# Editing an antibody against a bacterial acetyltransferase

The surface this antibody covers combines charged and polar helices, strands that expose aromatic and aliphatic side chains, and loops with backbone groups available for hydrogen bonding. It belongs to the [ribosomal protein bS18]-alanine N-acetyltransferase of a Marinimicrobia bacterium.

Target sequence: MEKEVIIREAKVNDIEKIMEIERVSFENPWSKPSFFRVMVDDVTKFFVADIDGKVVGYIVYWIIEDEAHVANIAVHPEMRGRGIGKKLLEKVLLDSREKNVSCINLEVNEKNEVAKNFYFKYGFEIVGVRKRYYSGHDDALLLTKKIER

Starting antibody Fv: VH: EVQLQESGPSLVKPSQTLSLTCSVTGDFGIFDEWSWIRKFPGNKLEYMGYIIFPYLTDYHPSLKSRISITRDTSKNQHYLQLSSVTTEDTATYYCANDPYGYWGEGTLVTVSA VL: DIVLTQSPATLSVTPGDSVSLSCRASQSVSNYLHWYQQKSHESPRLLIKYASTLESGIPSRFSGSGSGTDFTLSINSVETEDFGMYFCQQDLGFPITFGGGTKLEIK

All structures and binding effects here are computed rather than measured, and may be mistaken. Binder residues carry H: for the heavy chain or L: for the light chain, and target residues have no prefix. Numbering runs sequentially along each chain instead of following an antibody scheme.

## Trial 1: H:52, H:53 and H:99

Three edits come together: I to L at position H:52, F to L at position H:53, and P to N at position H:99. In this variant, the binder's predicted hold on the target is much stronger than at the start.

In CDR-H2, H:L52 keeps the isoleucine's contact with S34 and also reaches W30, while H:53 remains only loosely associated with W62. In CDR-H3, H:N99 brushes the loop from E27 to W30, where proline had no lasting contact. No single edit can take the credit, and all three carry forward as the current lead.

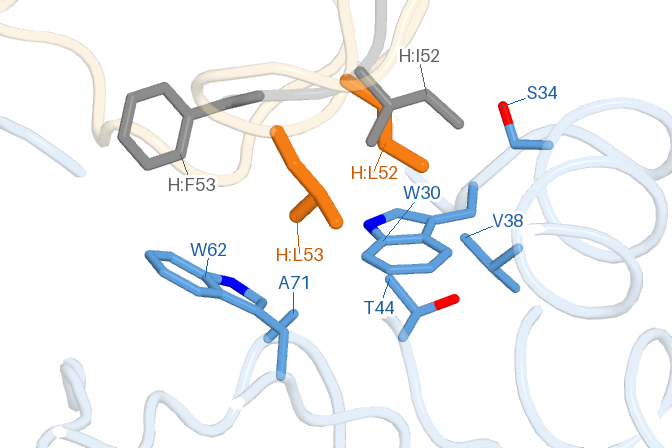
F to L at H:53 and I to L at H:52, with old side chains gray, new ones orange, and target residues including W30, S34 and W62 blue. Only one of the repeated predictions is pictured each time, with dashes for its possible hydrogen bonds; the discussion ignores those that don't recur across predictions.

## Trial 2: H:52

With L to Y at position H:52 applied, predicted binding is greatly reduced. Leucine rests against W30 and S34, but the tyrosine variant cannot be placed reliably on the target. The ring may be too bulky for that space. H:L52 stays.

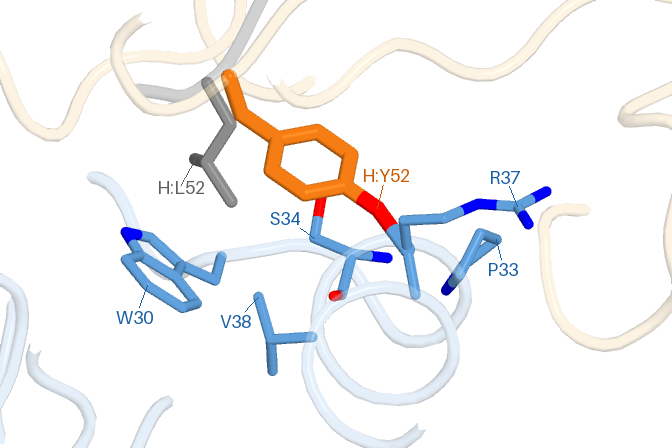
L to Y at H:52, beside target W30, S34 and R37.

## Trial 3: H:55

The variant with Y to W at position H:55 is predicted to engage the target more strongly than the current lead does. Both rings lie against V43, W62 and I64, but tryptophan adds contact with T44 and a hydrogen bond to D41. An indole plausibly suits this hydrophobic patch with an acidic edge, offering a broad face and an NH donor.

Elsewhere, CDR-H1 gains contacts with N28, R132 and Y133, while H:P54 leaves W62. The edit is kept.

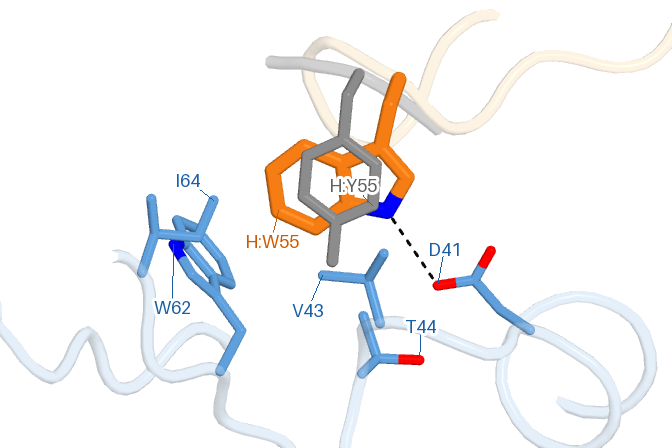
Y to W at H:55, among target D41, V43, T44, W62 and I64.

## Trial 4: H:33, H:58 and L:31

The edits are E to R at position H:33, D to Q at position H:58, and N to Y at position L:31. The binder's modelled hold becomes far weaker, and no dependable pose emerges.

In the current lead, H:E33 hydrogen-bonds to S31, S34 and the S31 backbone, whereas H:D58 and L:N31 only graze R37 and R23, respectively. Arginine cannot accept hydrogen bonds as a carboxylate does, making H:33 the likeliest cause, although this trial does not isolate it. All three edits are dropped.

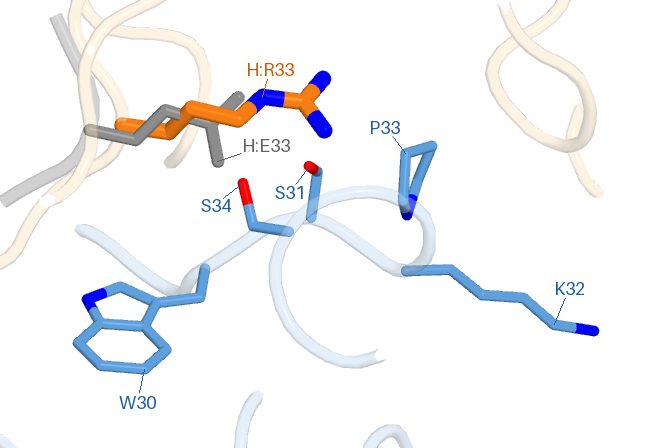
E to R at H:33, overlaid on the earlier pose near target W30, S31 and S34.

## Trial 5: H:52

With L to I at position H:52, binding is expected to fall sharply. Leucine sits against W30, while the isoleucine variant has no trustworthy placement. Branching closer to the backbone may fit poorly here. However, the starting design does dock with isoleucine, so the penalty probably depends on the surrounding residues. The current lead keeps leucine.

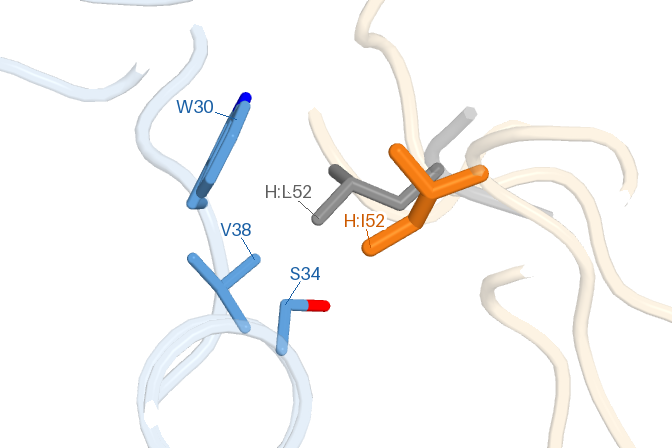
L to I at H:52, with target W30, S34 and V38.

## Trial 6: H:100

The variant with Y to R at position H:100 is computed to engage the target more strongly than the current lead does. Local contacts do not explain this: tyrosine touches E27, N28 and P29 and bonds to the N28 backbone, whereas arginine only rests against N28.

The benefit may lie elsewhere. H:E33 settles against W30 and S31, and H:Y50 gains a hydrogen bond to S34. H:D27 escapes the like charge of E27, though it loses bonds to N28 and N109. H:R100 carries forward.

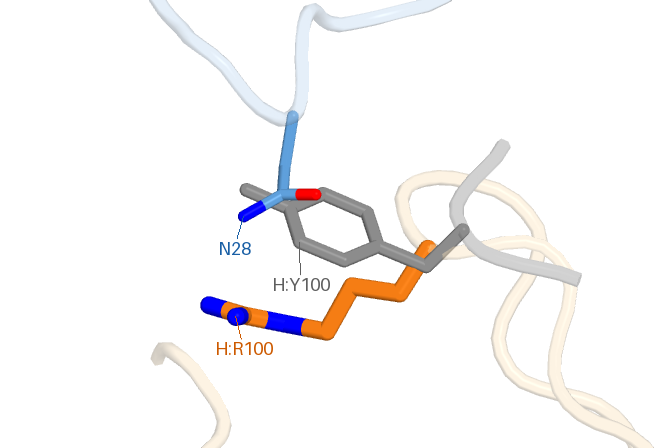
Y to R at H:100, with the two binders superimposed beside target N28.

## Trial 7: H:56

In the variant with L to V at position H:56, the predicted hold is essentially unchanged. Leucine spans R37, V38 and D41, while the shorter valine reaches only R37, and H:R100 now lies near the similarly charged R132. The extra reach seems to contribute little. The edit is not adopted.

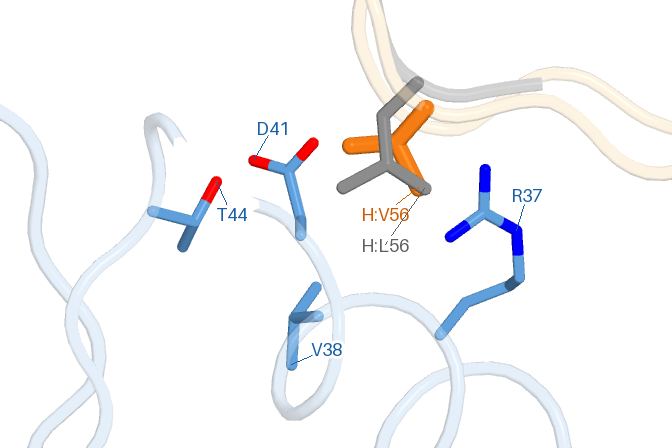
L to V at H:56, facing target R37, V38 and D41.

## Trial 8: H:28

With F to Y at position H:28 applied, modelled binding stays about level. Both residues make a backbone hydrogen bond with R130, which an added hydroxyl need not disturb. Tyrosine also leans on R130, but H:D58 loses contact with R37 and H:R100 approaches R132, so small effects may cancel. H:F28 remains.

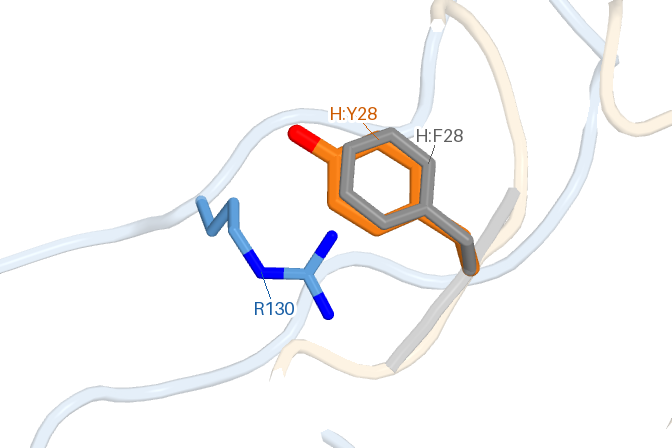
F to Y at H:28, next to target R130.

## Trial 9: H:53

The variant with L to F at position H:53 is expected to engage the target more strongly than the current lead does. Leucine contacts only W62, whereas phenylalanine bridges W30, W62 and A71, and H:F31 gains contact with target histidine H69. The flat ring probably fills the space by the tryptophans more completely.

This return to the starting residue is kept. It suggests that the first trial's gain comes from its other edits, though the background has since changed.

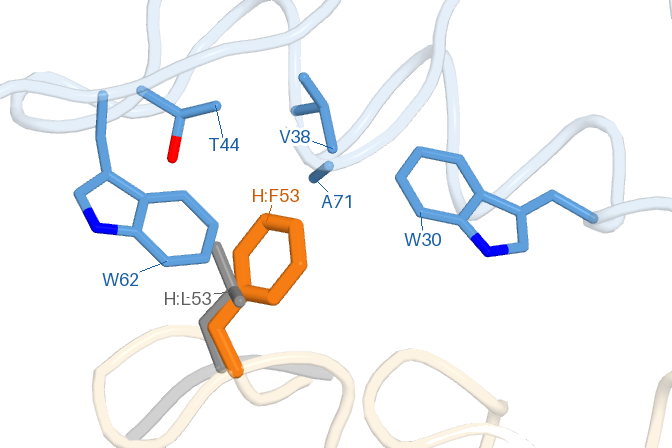
L to F at H:53, among target W30, W62 and A71.

## Trial 10: L:93

In the variant with G to T at position L:93, the computed hold is about the same. Either residue at this CDR-L3 position merely skims P33, so the added side chain apparently finds little to use. Glycine stays.

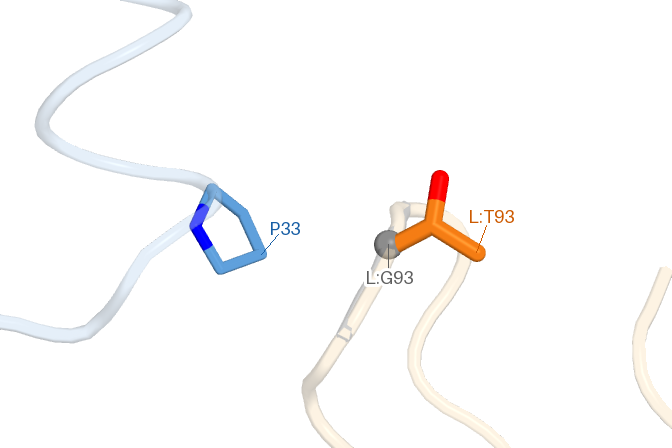
G to T at L:93, near target P33.

## Trial 11: H:33

With E to I at position H:33 applied, predicted binding drops steeply. Glutamate lies against W30 and hydrogen-bonds to S31 and S34. Isoleucine's side chain cannot make those bonds, and it meets P33, S34 and R37 in a different binding pose.

This single edit supports the suspicion from trial 4 that the carboxylate helps position the binder. H:E33 is retained.

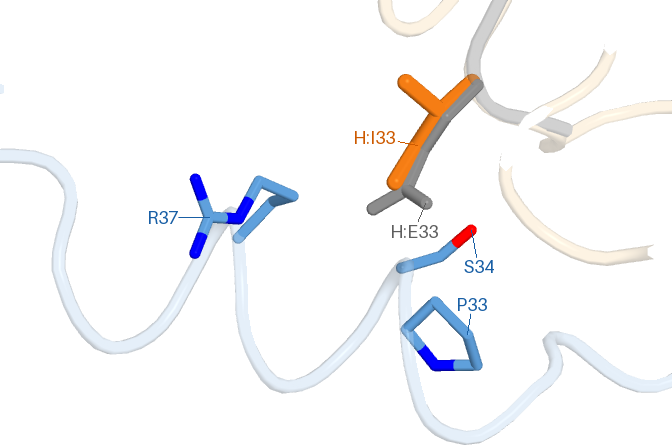
E to I at H:33, with the binders superimposed by target P33, S34 and R37.

## Trial 12: H:53

The variant with F to P at position H:53 is predicted to engage the target less strongly than the current lead does. Packing across W30, W62 and A71 shrinks to a glancing contact with W62. Although H:P54 moves onto W62, H:F31 loses target H69, and H:W55 loses its bonds to D41 and T44. Proline probably leaves space unfilled and may also reshape the loop. The edit is discarded.

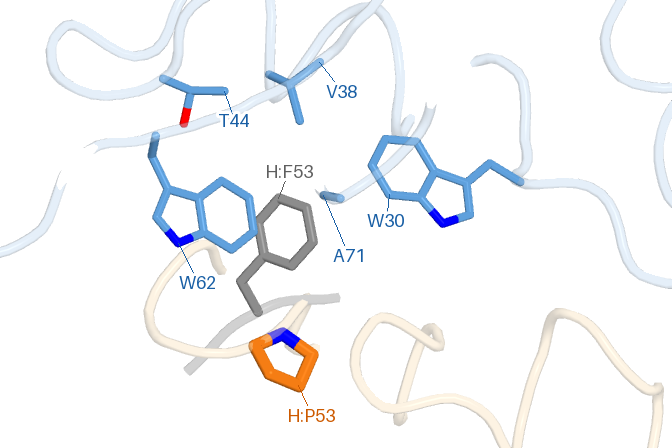
F to P at H:53, with target W30, T44, W62 and A71.

## Trial 13: H:27, H:53 and H:100

This variant combines D to K at position H:27, F to I at position H:53, and R to G at position H:100. Its predicted hold is far weaker.

Lysine forfeits the aspartate's salt bridge with R132, isoleucine keeps only W62 of the phenylalanine's partners, and glycine scarcely reaches N28. Also lost are the bonds from H:F28 to R130 and H:Y50 to S34, and the contact of H:E33 with W30. The cost cannot be divided among the edits, and none is kept.

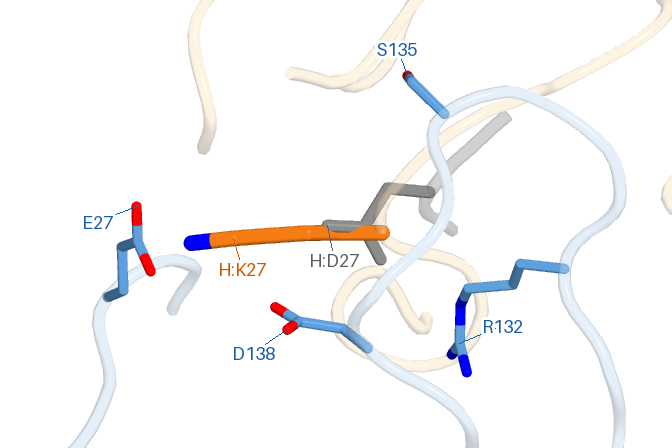
D to K at H:27, near target E27, R132, S135 and D138.

## Trial 14: H:31

With F to L at position H:31, binding is expected to be roughly maintained. Leucine gives up target H69 but preserves the backbone hydrogen bond with W30 and the packing against W62 and A71. A nonaromatic hydrophobe therefore seems sufficient. With no clear gain, H:F31 stays.

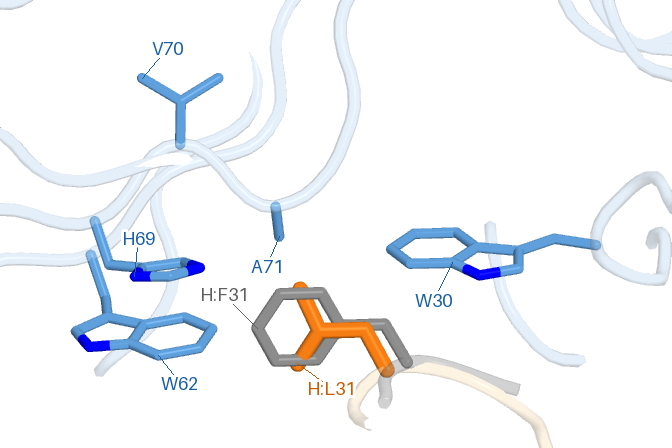
F to L at H:31, among target W30, W62, H69 and A71.

## Trial 15: H:26, H:27 and H:50

The edits are G to F at position H:26, D to L at position H:27, and Y to L at position H:50. The variant is modelled to engage the target far less strongly than the current lead does.

H:F26 gains packing against R132 and G136, and H:D58 forms a salt bridge with R37. However, H:27 loses its salt bridge with R132, and H:50 its hydrogen bond to S34. Bonds from H:F28 to R130, H:W55 to T44 and H:N99 to N28 also disappear. The new contacts apparently cannot replace this polar network, though no edit is isolated. The current lead stands.

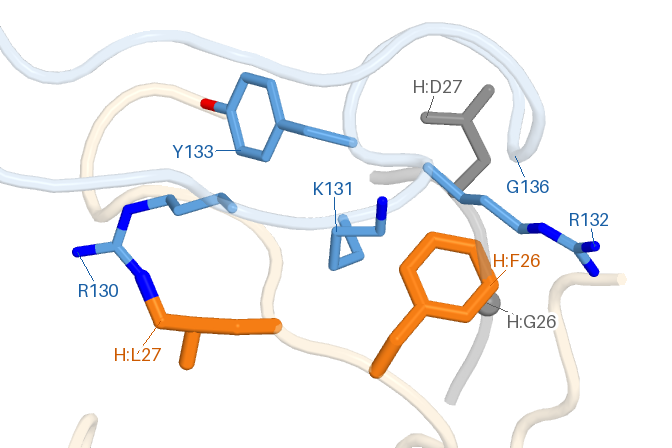
D to L at H:27 and G to F at H:26, with the binders superimposed near target R130, R132, Y133 and G136.

## The final design and what the target favors

The best design comes from trial 9 and is predicted to bind far better than the start, with a confidently modelled interface. Its net changes are H:L52, H:W55, H:N99 and H:R100.

Final sequence: VH: EVQLQESGPSLVKPSQTLSLTCSVTGDFGIFDEWSWIRKFPGNKLEYMGYILFPWLTDYHPSLKSRISITRDTSKNQHYLQLSSVTTEDTATYYCANDNRGYWGEGTLVTVSA VL: DIVLTQSPATLSVTPGDSVSLSCRASQSVSNYLHWYQQKSHESPRLLIKYASTLESGIPSRFSGSGSGTDFTLSINSVETEDFGMYFCQQDLGFPITFGGGTKLEIK

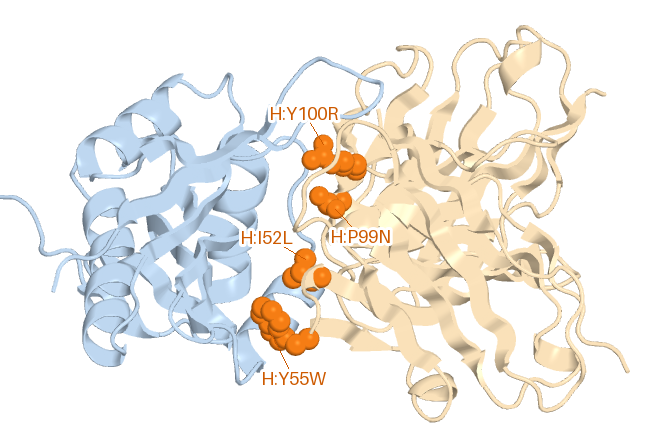
The final complex, with the target pale blue, the binder pale orange, and side chains that differ from the start as orange spheres.

The predictions favor closely fitted hydrophobic side chains around W30 and W62: leucine at H:52, phenylalanine at H:53, and tryptophan at H:55, which also bonds to D41 and T44. Beside these, they favor glutamate at H:33 to accept hydrogen bonds from S31 and S34. Arginine is preferred to tyrosine at H:100, for unclear reasons.

H:D27 against R132, H:Y50 against S34 and H:N99 against the N28 backbone look worth preserving, though the evidence comes only from combined edits. The light chain adds contacts, including the untested L:Y32 against E16, M19 and K32. Positions H:28, H:31, H:56 and L:93 tolerate the modest edits tried.

The predictions argue against tyrosine or isoleucine at H:52, proline at H:53, and hydrophobic or positive replacements for the acid at H:33 and, less certainly, at H:27.